# Mutating a minibinder against a DUF1127 protein

The starting design is a helical minibinder of 86 residues, modelled against a DUF1127 domain-containing protein from Rhodobacterales. All structures and effects on binding here come from computation, not experiment.

Target sequence (possibly one domain of the protein): MANMNTLAPHVSGSTFGQVIIDTIADLRDRRAQRAVYRRVYNELSAMGPRELADIGISRNNIAEIAKQSAYGL

Starting design: MEEIEKEIEELQEMAIKELKKAGKKSKGKSFLFFPVYLLTMLRKRLKSIKNNSPSARRAFRRMLRLMRRNLREFLRRSRRRRRRSS

Here is the predicted structure of the unmutated complex.
């Protein structure tokens, strides 16, 4: 076993490294989800009323569509 | 409008195919259904609309470009994640 005092926690070293990796991946997922939300929201908000009507989207539903696009529900 | 419907079908197939890949190696339905949900809505709207106005074509193409970009970003993230299955 190598050094067990890597970042202060005293779990087995491989388990602690996996926790850090999972945390970084979760932060990246949150960042990516927010980016999708903003992108969908901004693009739909920039559309005029005729464009929204053409694709069947209500301006009142833009936030919900962006939320579902980013988070799946 | 037939070409736009074909593009929607292509994106739907691509998104469903990649969702199945991600489901095989990840938690499955915990990821985003964004491409499939929105593409399904757009396909229904395209079938209900009867005109082929240039503005309608432009609106659908703007939306499809947005969705293609989001799908490509999702695919890039999915490919990085399948490394963890060793």
């Amino acid at each position: 076993m190598a050094n067990m005092n890597t970042l202060a926690p005293h779990v087995s070293g491989s388990t602690f490294g996996q926790v850090i990796i999972d945390t970084i991946a979760d932060l990246r997922d949150r960042r990516a989800q927010r980016a999708v939300y903003r992108r969908v929201y901004n693009e739909l908000s920039a559309m005029g009323p005729r464009e929204l009507a053409d694709i069947g989207i209500s301006r009142n539903n833009i936030a919900e569509i962006a939320k579902q696009s980013a988070y799946g529900l | 409008m037939e070409e736009i419907e074909k593009e929607i079908e292509e994106l739907q197939e691509m998104a469903i195919k990649e969702l199945k890949k991600a489901g095989k190696k990840s938690k499955g339905k915990s990821f985003l259904f964004f491409p499939v949900y929105l593409l399904t809505m757009l396909r229904k709207r395209l079938k209900s609309i009867k005109n082929n106005s240039p503005s309608a074509r432009r609106a659908f193409r703007r939306m499809l470009r947005l969705m293609r970009r989001n799908l490509r970003e999702f695919l890039r993230r999915s490919r990085r994640r399948r490394r963890r299955s060793s």

The binder's third helix runs along the target. Its F60, M63 and L66 cover a hydrophobic stretch containing target V40, L44 and I55. Around them, salt bridges join R62 to target E43 and E51, E73 to target R39, and R81 to target D29. From helix 2, R45 hydrogen-bonds to the backbone of target A53 and D54.

Residues belong to the binder unless marked as the target's. Each design is made from, and compared with, the best so far, called the working design.

## Design 1

Problem: Good or bad for binding: A59V with R62A?

Solution: Bad, by a large predicted margin, and no reliable pose emerges. In helix 3, A59 rests against target E51, while R62 pairs with target E43 and E51. Alanine cannot form those salt bridges, and branched valine may crowd the site, so either could be responsible.

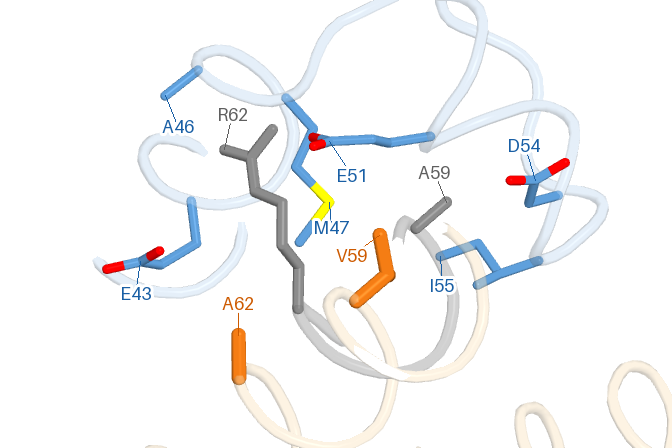
A59V and R62A near target E43, M47 and E51, with old side chains gray, new ones orange and target residues blue. Only one of the repeated predictions is pictured each time, with dashes for its possible hydrogen bonds; the text goes by what most predictions agree on, which may be fewer bonds.

## Design 2

Problem: If L32Q and L66M were made, would binding suffer?

Solution: No, it is predicted to hold steady, and neither is kept. Loop residue 32 loses a faint contact with target G72. Methionine at 66 meets target R39, V40 and E43 just as leucine does, suggesting that another long hydrophobic side chain can serve here.

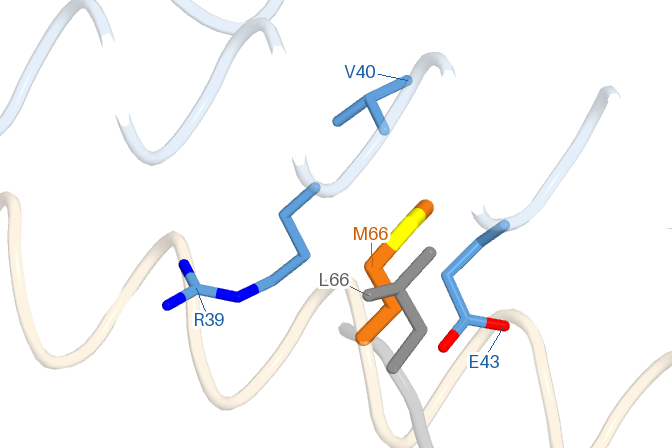
L66M beside target R39, V40 and E43.

## Design 3

Problem: Is the F60A, L66A variant worth synthesizing for tighter binding?

Solution: No, it is predicted to bind far worse, and its placement becomes uncertain. F60 normally covers target I55, and L66 lies over target V40 and its neighbours. Alanines are probably too short to bury this surface.

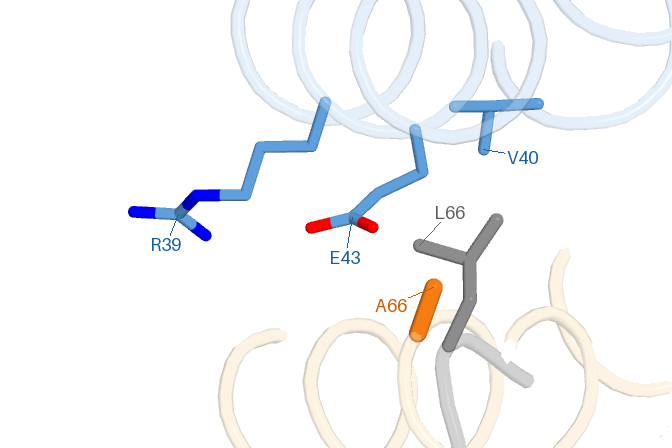
L66A with target R39, V40 and E43.

## Design 4

Problem: Are L38F and R77K together good or bad for binding?

Solution: Bad, the prediction says. In helix 2, L38 only grazes target I65 and S69, whereas phenylalanine settles against target I57 and I65. In helix 3, the shorter lysine keeps little of arginine's contact with target A32. The added packing either fits poorly or fails to offset that loss.

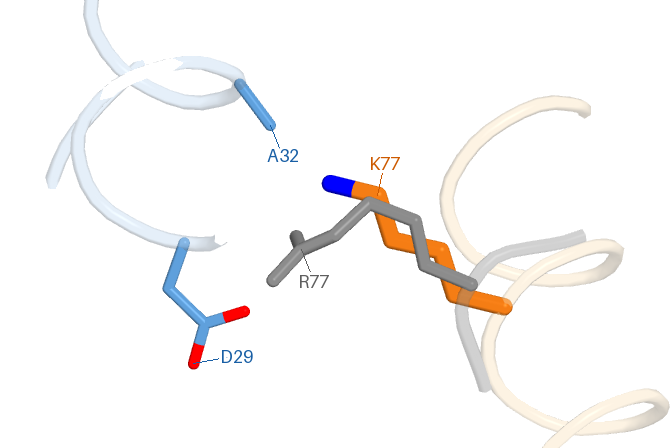
R77K near target D29 and A32.

## Design 5

Problem: Would binding suffer with S55N and R69F?

Solution: No, computed binding stays about level, and the starting design remains the working design. In helix 3, F69 removes a positive charge beside target R39 and also reaches target V36. However, position 55 and the A56 backbone lose their hydrogen bonds to target D54, as does N70 to target R39. Gains and losses may cancel.

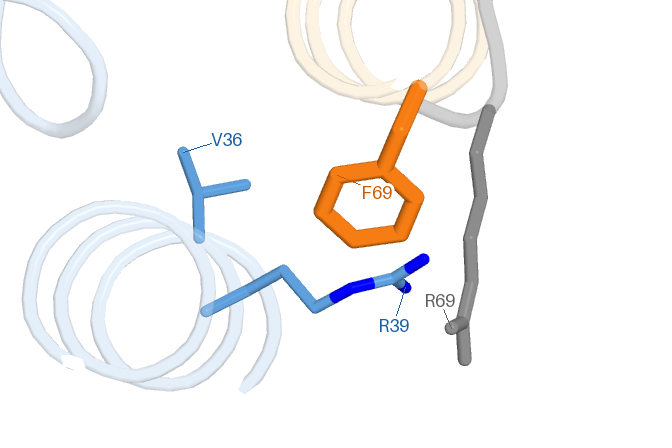
R69F beside target V36 and R39.

## Design 6

Problem: If the goal is tighter binding, is F31I with R76E worth making?

Solution: Yes, likely: predicted binding improves, and this becomes the working design. Loop residue F31 has no lasting target contact, while isoleucine brushes target Q33, Y71 and G72. Position 76 stays off the interface, though glutamate might ease repulsion within the arginine-rich third helix. N70 also gains contact with target V36. These modest shifts do not show which mutation helps.

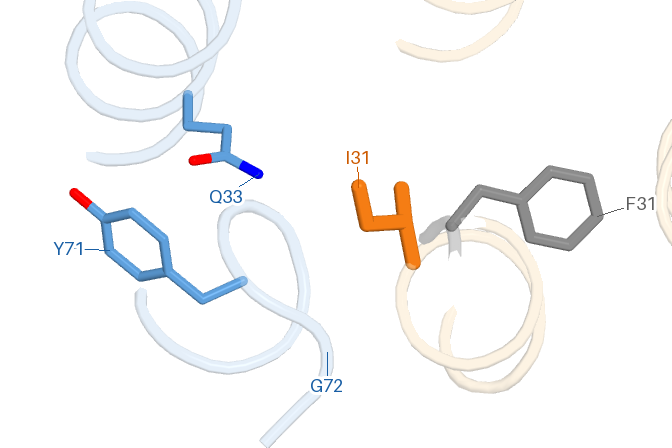
F31I near target Q33, Y71 and G72.

## Design 7

Problem: Good or bad for binding: A59Y with R81Y?

Solution: Very bad in the prediction, which finds no dependable pose. A59 sits against target E51, where tyrosine may be too bulky. Tyrosine at 81 also lacks the charge that pairs arginine with target D29.

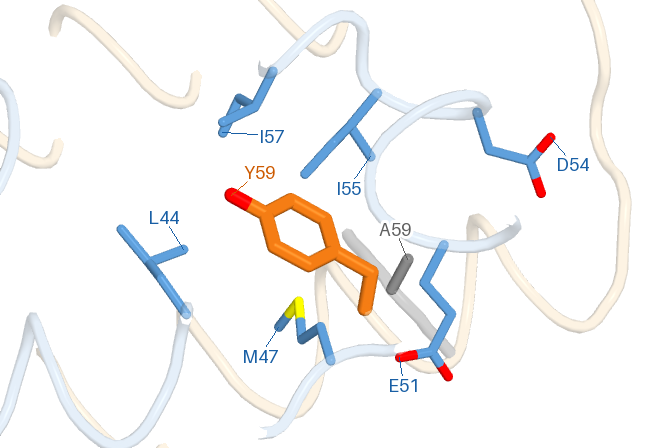
A59Y among target M47, E51, D54 and I55.

## Design 8

Problem: If I31F and R69E were made, would binding suffer?

Solution: Yes, it is expected to weaken. The restored phenylalanine still skims target Q33 and Y71 but misses target G72. Glutamate at 69 removes the like charge next to target R39, yet hardly reaches that residue and forms no salt bridge. Either mutation could carry the cost.

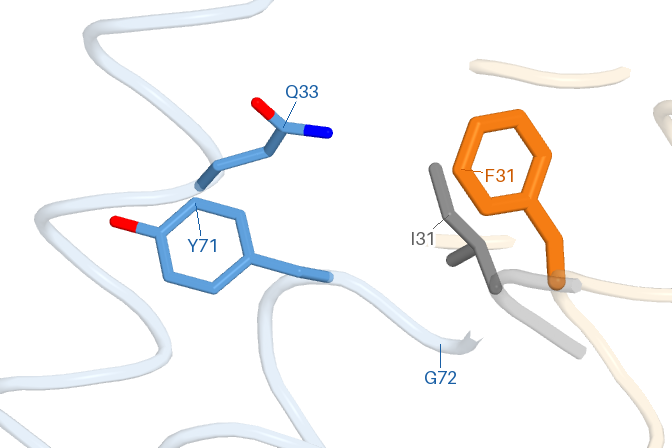
I31F with target Q33, Y71 and G72.

## Design 9

Problem: Is I31V with F60L worth synthesizing for tighter binding?

Solution: No, modelled binding falls sharply, leaving no trustworthy pose. Valine shortens a loop side chain that only lightly meets the target. Leucine replaces the aromatic ring lying on target I55, which seems the likelier cause: hydrophobicity may not suffice without the ring's size and shape.

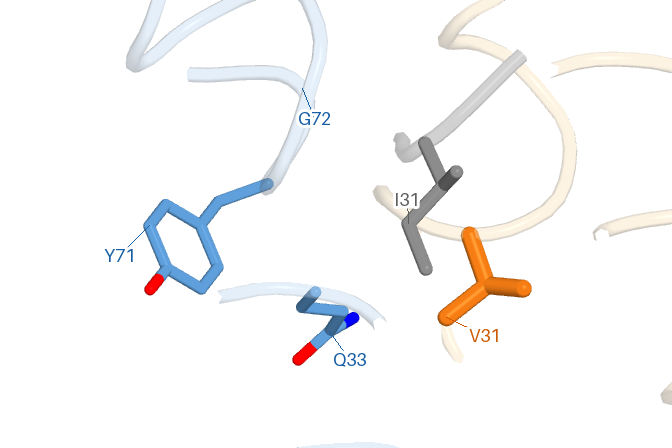
I31V near target Q33, Y71 and G72.

## Design 10

Problem: Are F60L and R77Y together good or bad for binding?

Solution: Bad, with a steep predicted loss and no settled pose. The ring over target I55 is removed again. In the working design, R77 lies against target A32 and forms a salt bridge with target D29, which tyrosine cannot do. Suspicion of F60L grows, though it is not isolated.

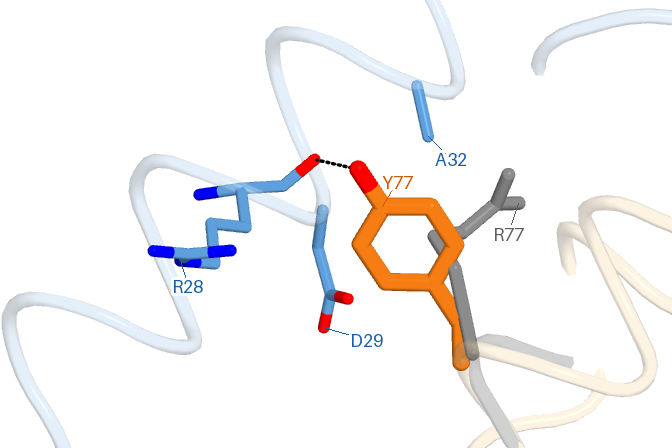
R77Y beside target R28, D29 and A32.

## Design 11

Problem: Would binding suffer with R69E and E73A?

Solution: Yes, predicted binding weakens. E69 now forms a salt bridge with target R39, while position 73 gives up its own and merely grazes target V36. Moving the acid one helical turn apparently does not replace the original arrangement.

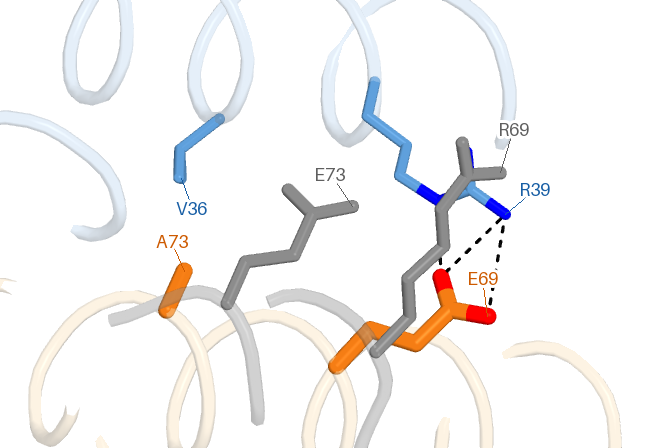
R69E and E73A with target V36 and R39.

## Design 12

Problem: For tighter binding, is the N70A, E73A variant worth making?

Solution: No, it is expected to bind worse. Target R39 loses both its hydrogen bond from N70 and its salt bridge from E73. A70 contacts target S69 instead, and the links from S55 to target D54 and from R81 to target D29 disappear, suggesting that helix 3 shifts.

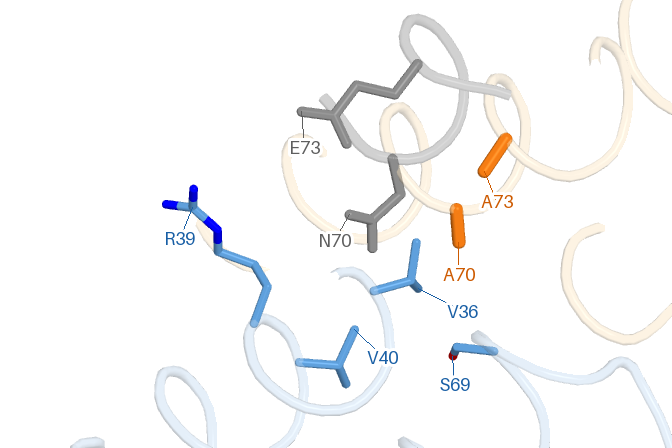
N70A and E73A among target V36, R39, V40 and S69.

## Design 13

Problem: Good or bad for binding: F60V with L66I?

Solution: Bad: computed binding is much poorer, and the binder cannot be placed reliably. Valine offers target I55 less surface than phenylalanine, and isoleucine changes the shape facing target V40. Both branch close to the backbone, which may also suit helix 3 poorly.

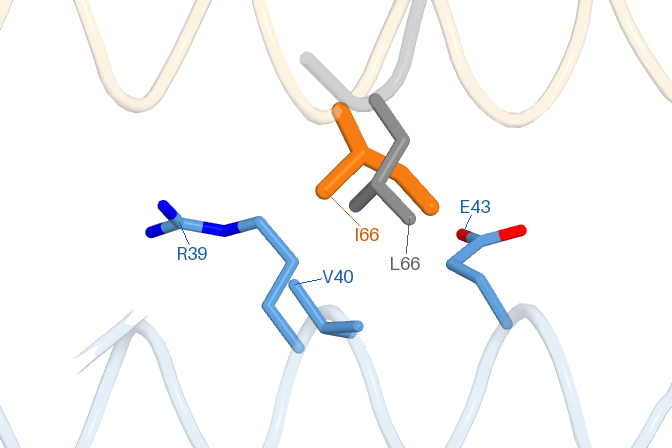
L66I beside target R39, V40 and E43.

## Design 14

Problem: If I49M and E73A were made, would binding suffer?

Solution: Yes, according to the prediction. Loop position 49 only skims target D54 with either side chain. The salt bridge from E73 to target R39 goes, along with N70's hydrogen bond to that residue, making E73A the more plausible cause.

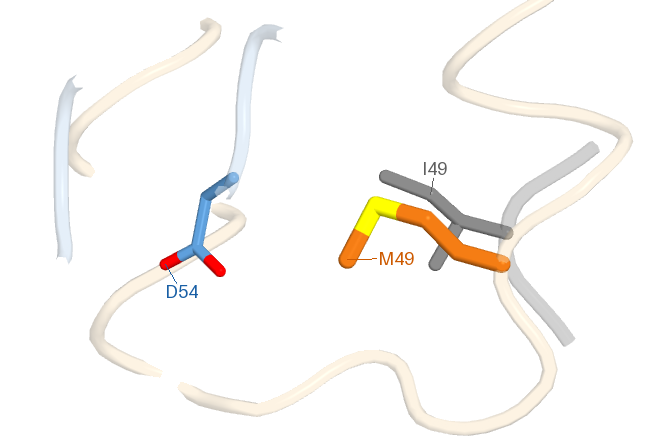
I49M near target D54.

## Design 15

Problem: Is S30N with I49M worth synthesizing for tighter binding?

Solution: Yes, it is predicted to bind better, and it becomes the working design. Loop residue 30 trades a light touch on target G72 for equally light ones on target Q33 and Y71. M49 remains marginal at target D54. Elsewhere, R84 gains contact with target A25, while N70 leaves target V36. The contacts do not clearly explain the gain.

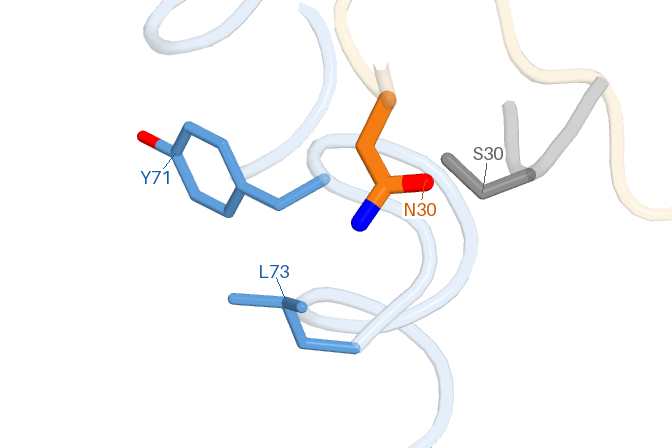
S30N near target Y71 and L73, with the old binder laid onto the new pose.

## Design 16

Problem: Are Y37L and L38W together good or bad for binding?

Solution: Bad, and the predicted drop is large. In helix 2, Y37 rests on target Q68 and hydrogen-bonds to it, and leucine does neither. Tryptophan at 38 keeps target I65 and adds target I57, but I31, F33 and P35 lose their packing. Its bulk may displace that loop.

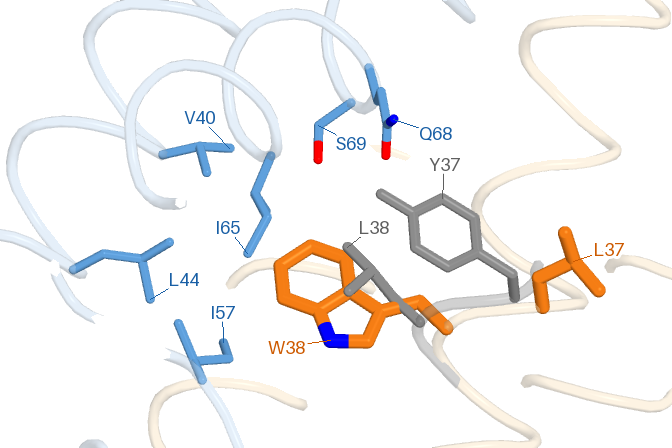
Y37L and L38W among target I57, I65, Q68 and S69.

## Design 17

Problem: Would binding suffer with F60H and M63Y?

Solution: Yes, modelled binding suffers greatly. Histidine still meets target I55, and tyrosine keeps methionine's contacts with target L44 and I55 while adding target I57. Both bring polar groups onto a hydrophobic patch, where burial is probably costly. Y37 also loses its hydrogen bond to target Q68.

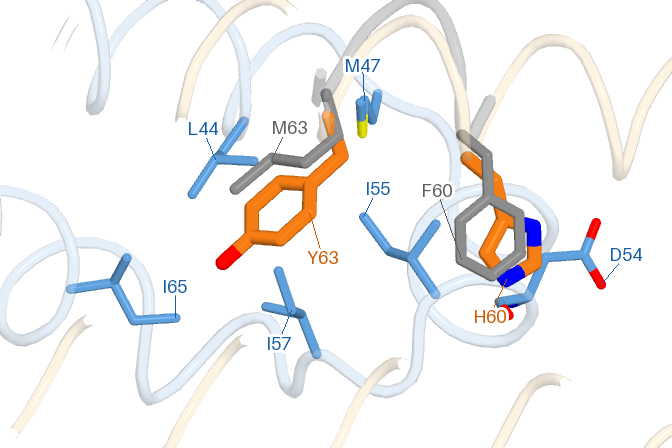
F60H and M63Y with target L44, I55 and I57.

## Design 18

Problem: If the goal is tighter binding, is I16E with R69E worth making?

Solution: No, it is predicted to bind far worse. Position 69 exchanges a like-charge contact for a salt bridge with target R39, and position 16 in helix 1 has no stable target contact either way, so the interface offers no explanation. A charge at 16 may disrupt the binder's own core.

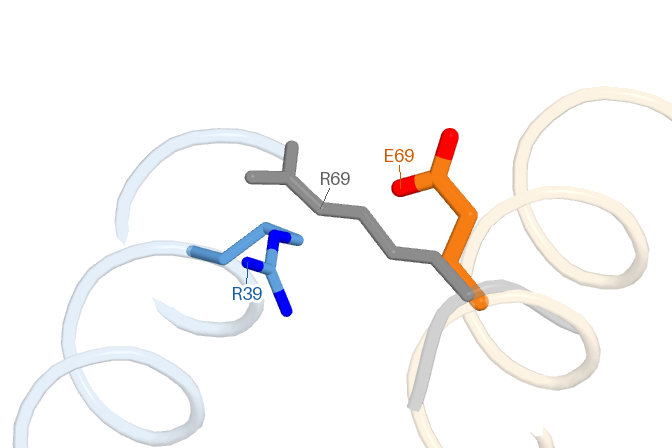
R69E beside target R39.

## The final design

Design 15 is the best overall. It carries S30N, F31I, I49M and R76E, and is predicted to bind far better than the start, with a confidently modelled interface.

Final sequence: MEEIEKEIEELQEMAIKELKKAGKKSKGKNILFFPVYLLTMLRKRLKSMKNNSPSARRAFRRMLRLMRRNLREFLERSRRRRRRSS

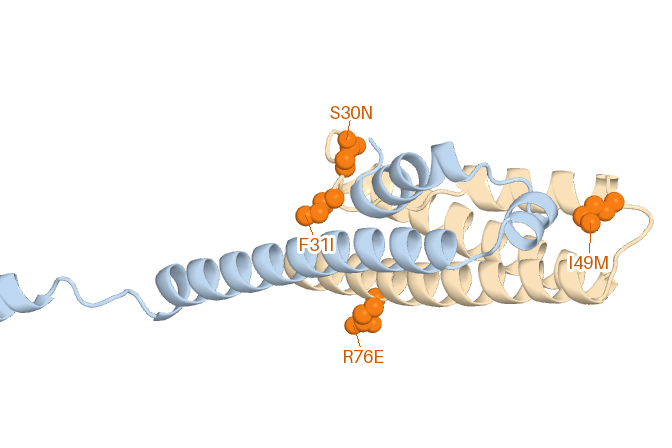
The final complex, with the target pale blue, the binder pale orange and side chains that differ from the start as orange spheres.

## What this target wants

The predictions favor a helix with a hydrophobic centre: phenylalanine at 60 over target I55, methionine at 63 over target L44, and leucine or methionine at 66 over target V40. Around it they favor a small residue at 59, arginine at 62 for target E43 and E51, N70 and E73 for target R39, and arginines at 77 and 81 for target D29. In helix 2, they favor keeping Y37 at target Q68 and L38 at target I65. R45 bonds to the target backbone but is untested.

Designs that shrink F60, make the centre polar, enlarge 38 or 59, remove E73 or put glutamate at 16 or 69 all have poorer predicted binding, even when they add contacts. Because the mutations come in pairs, each single-position preference is an inference. The predicted gains come from changing loops and a position off the interface while leaving the central side chains intact.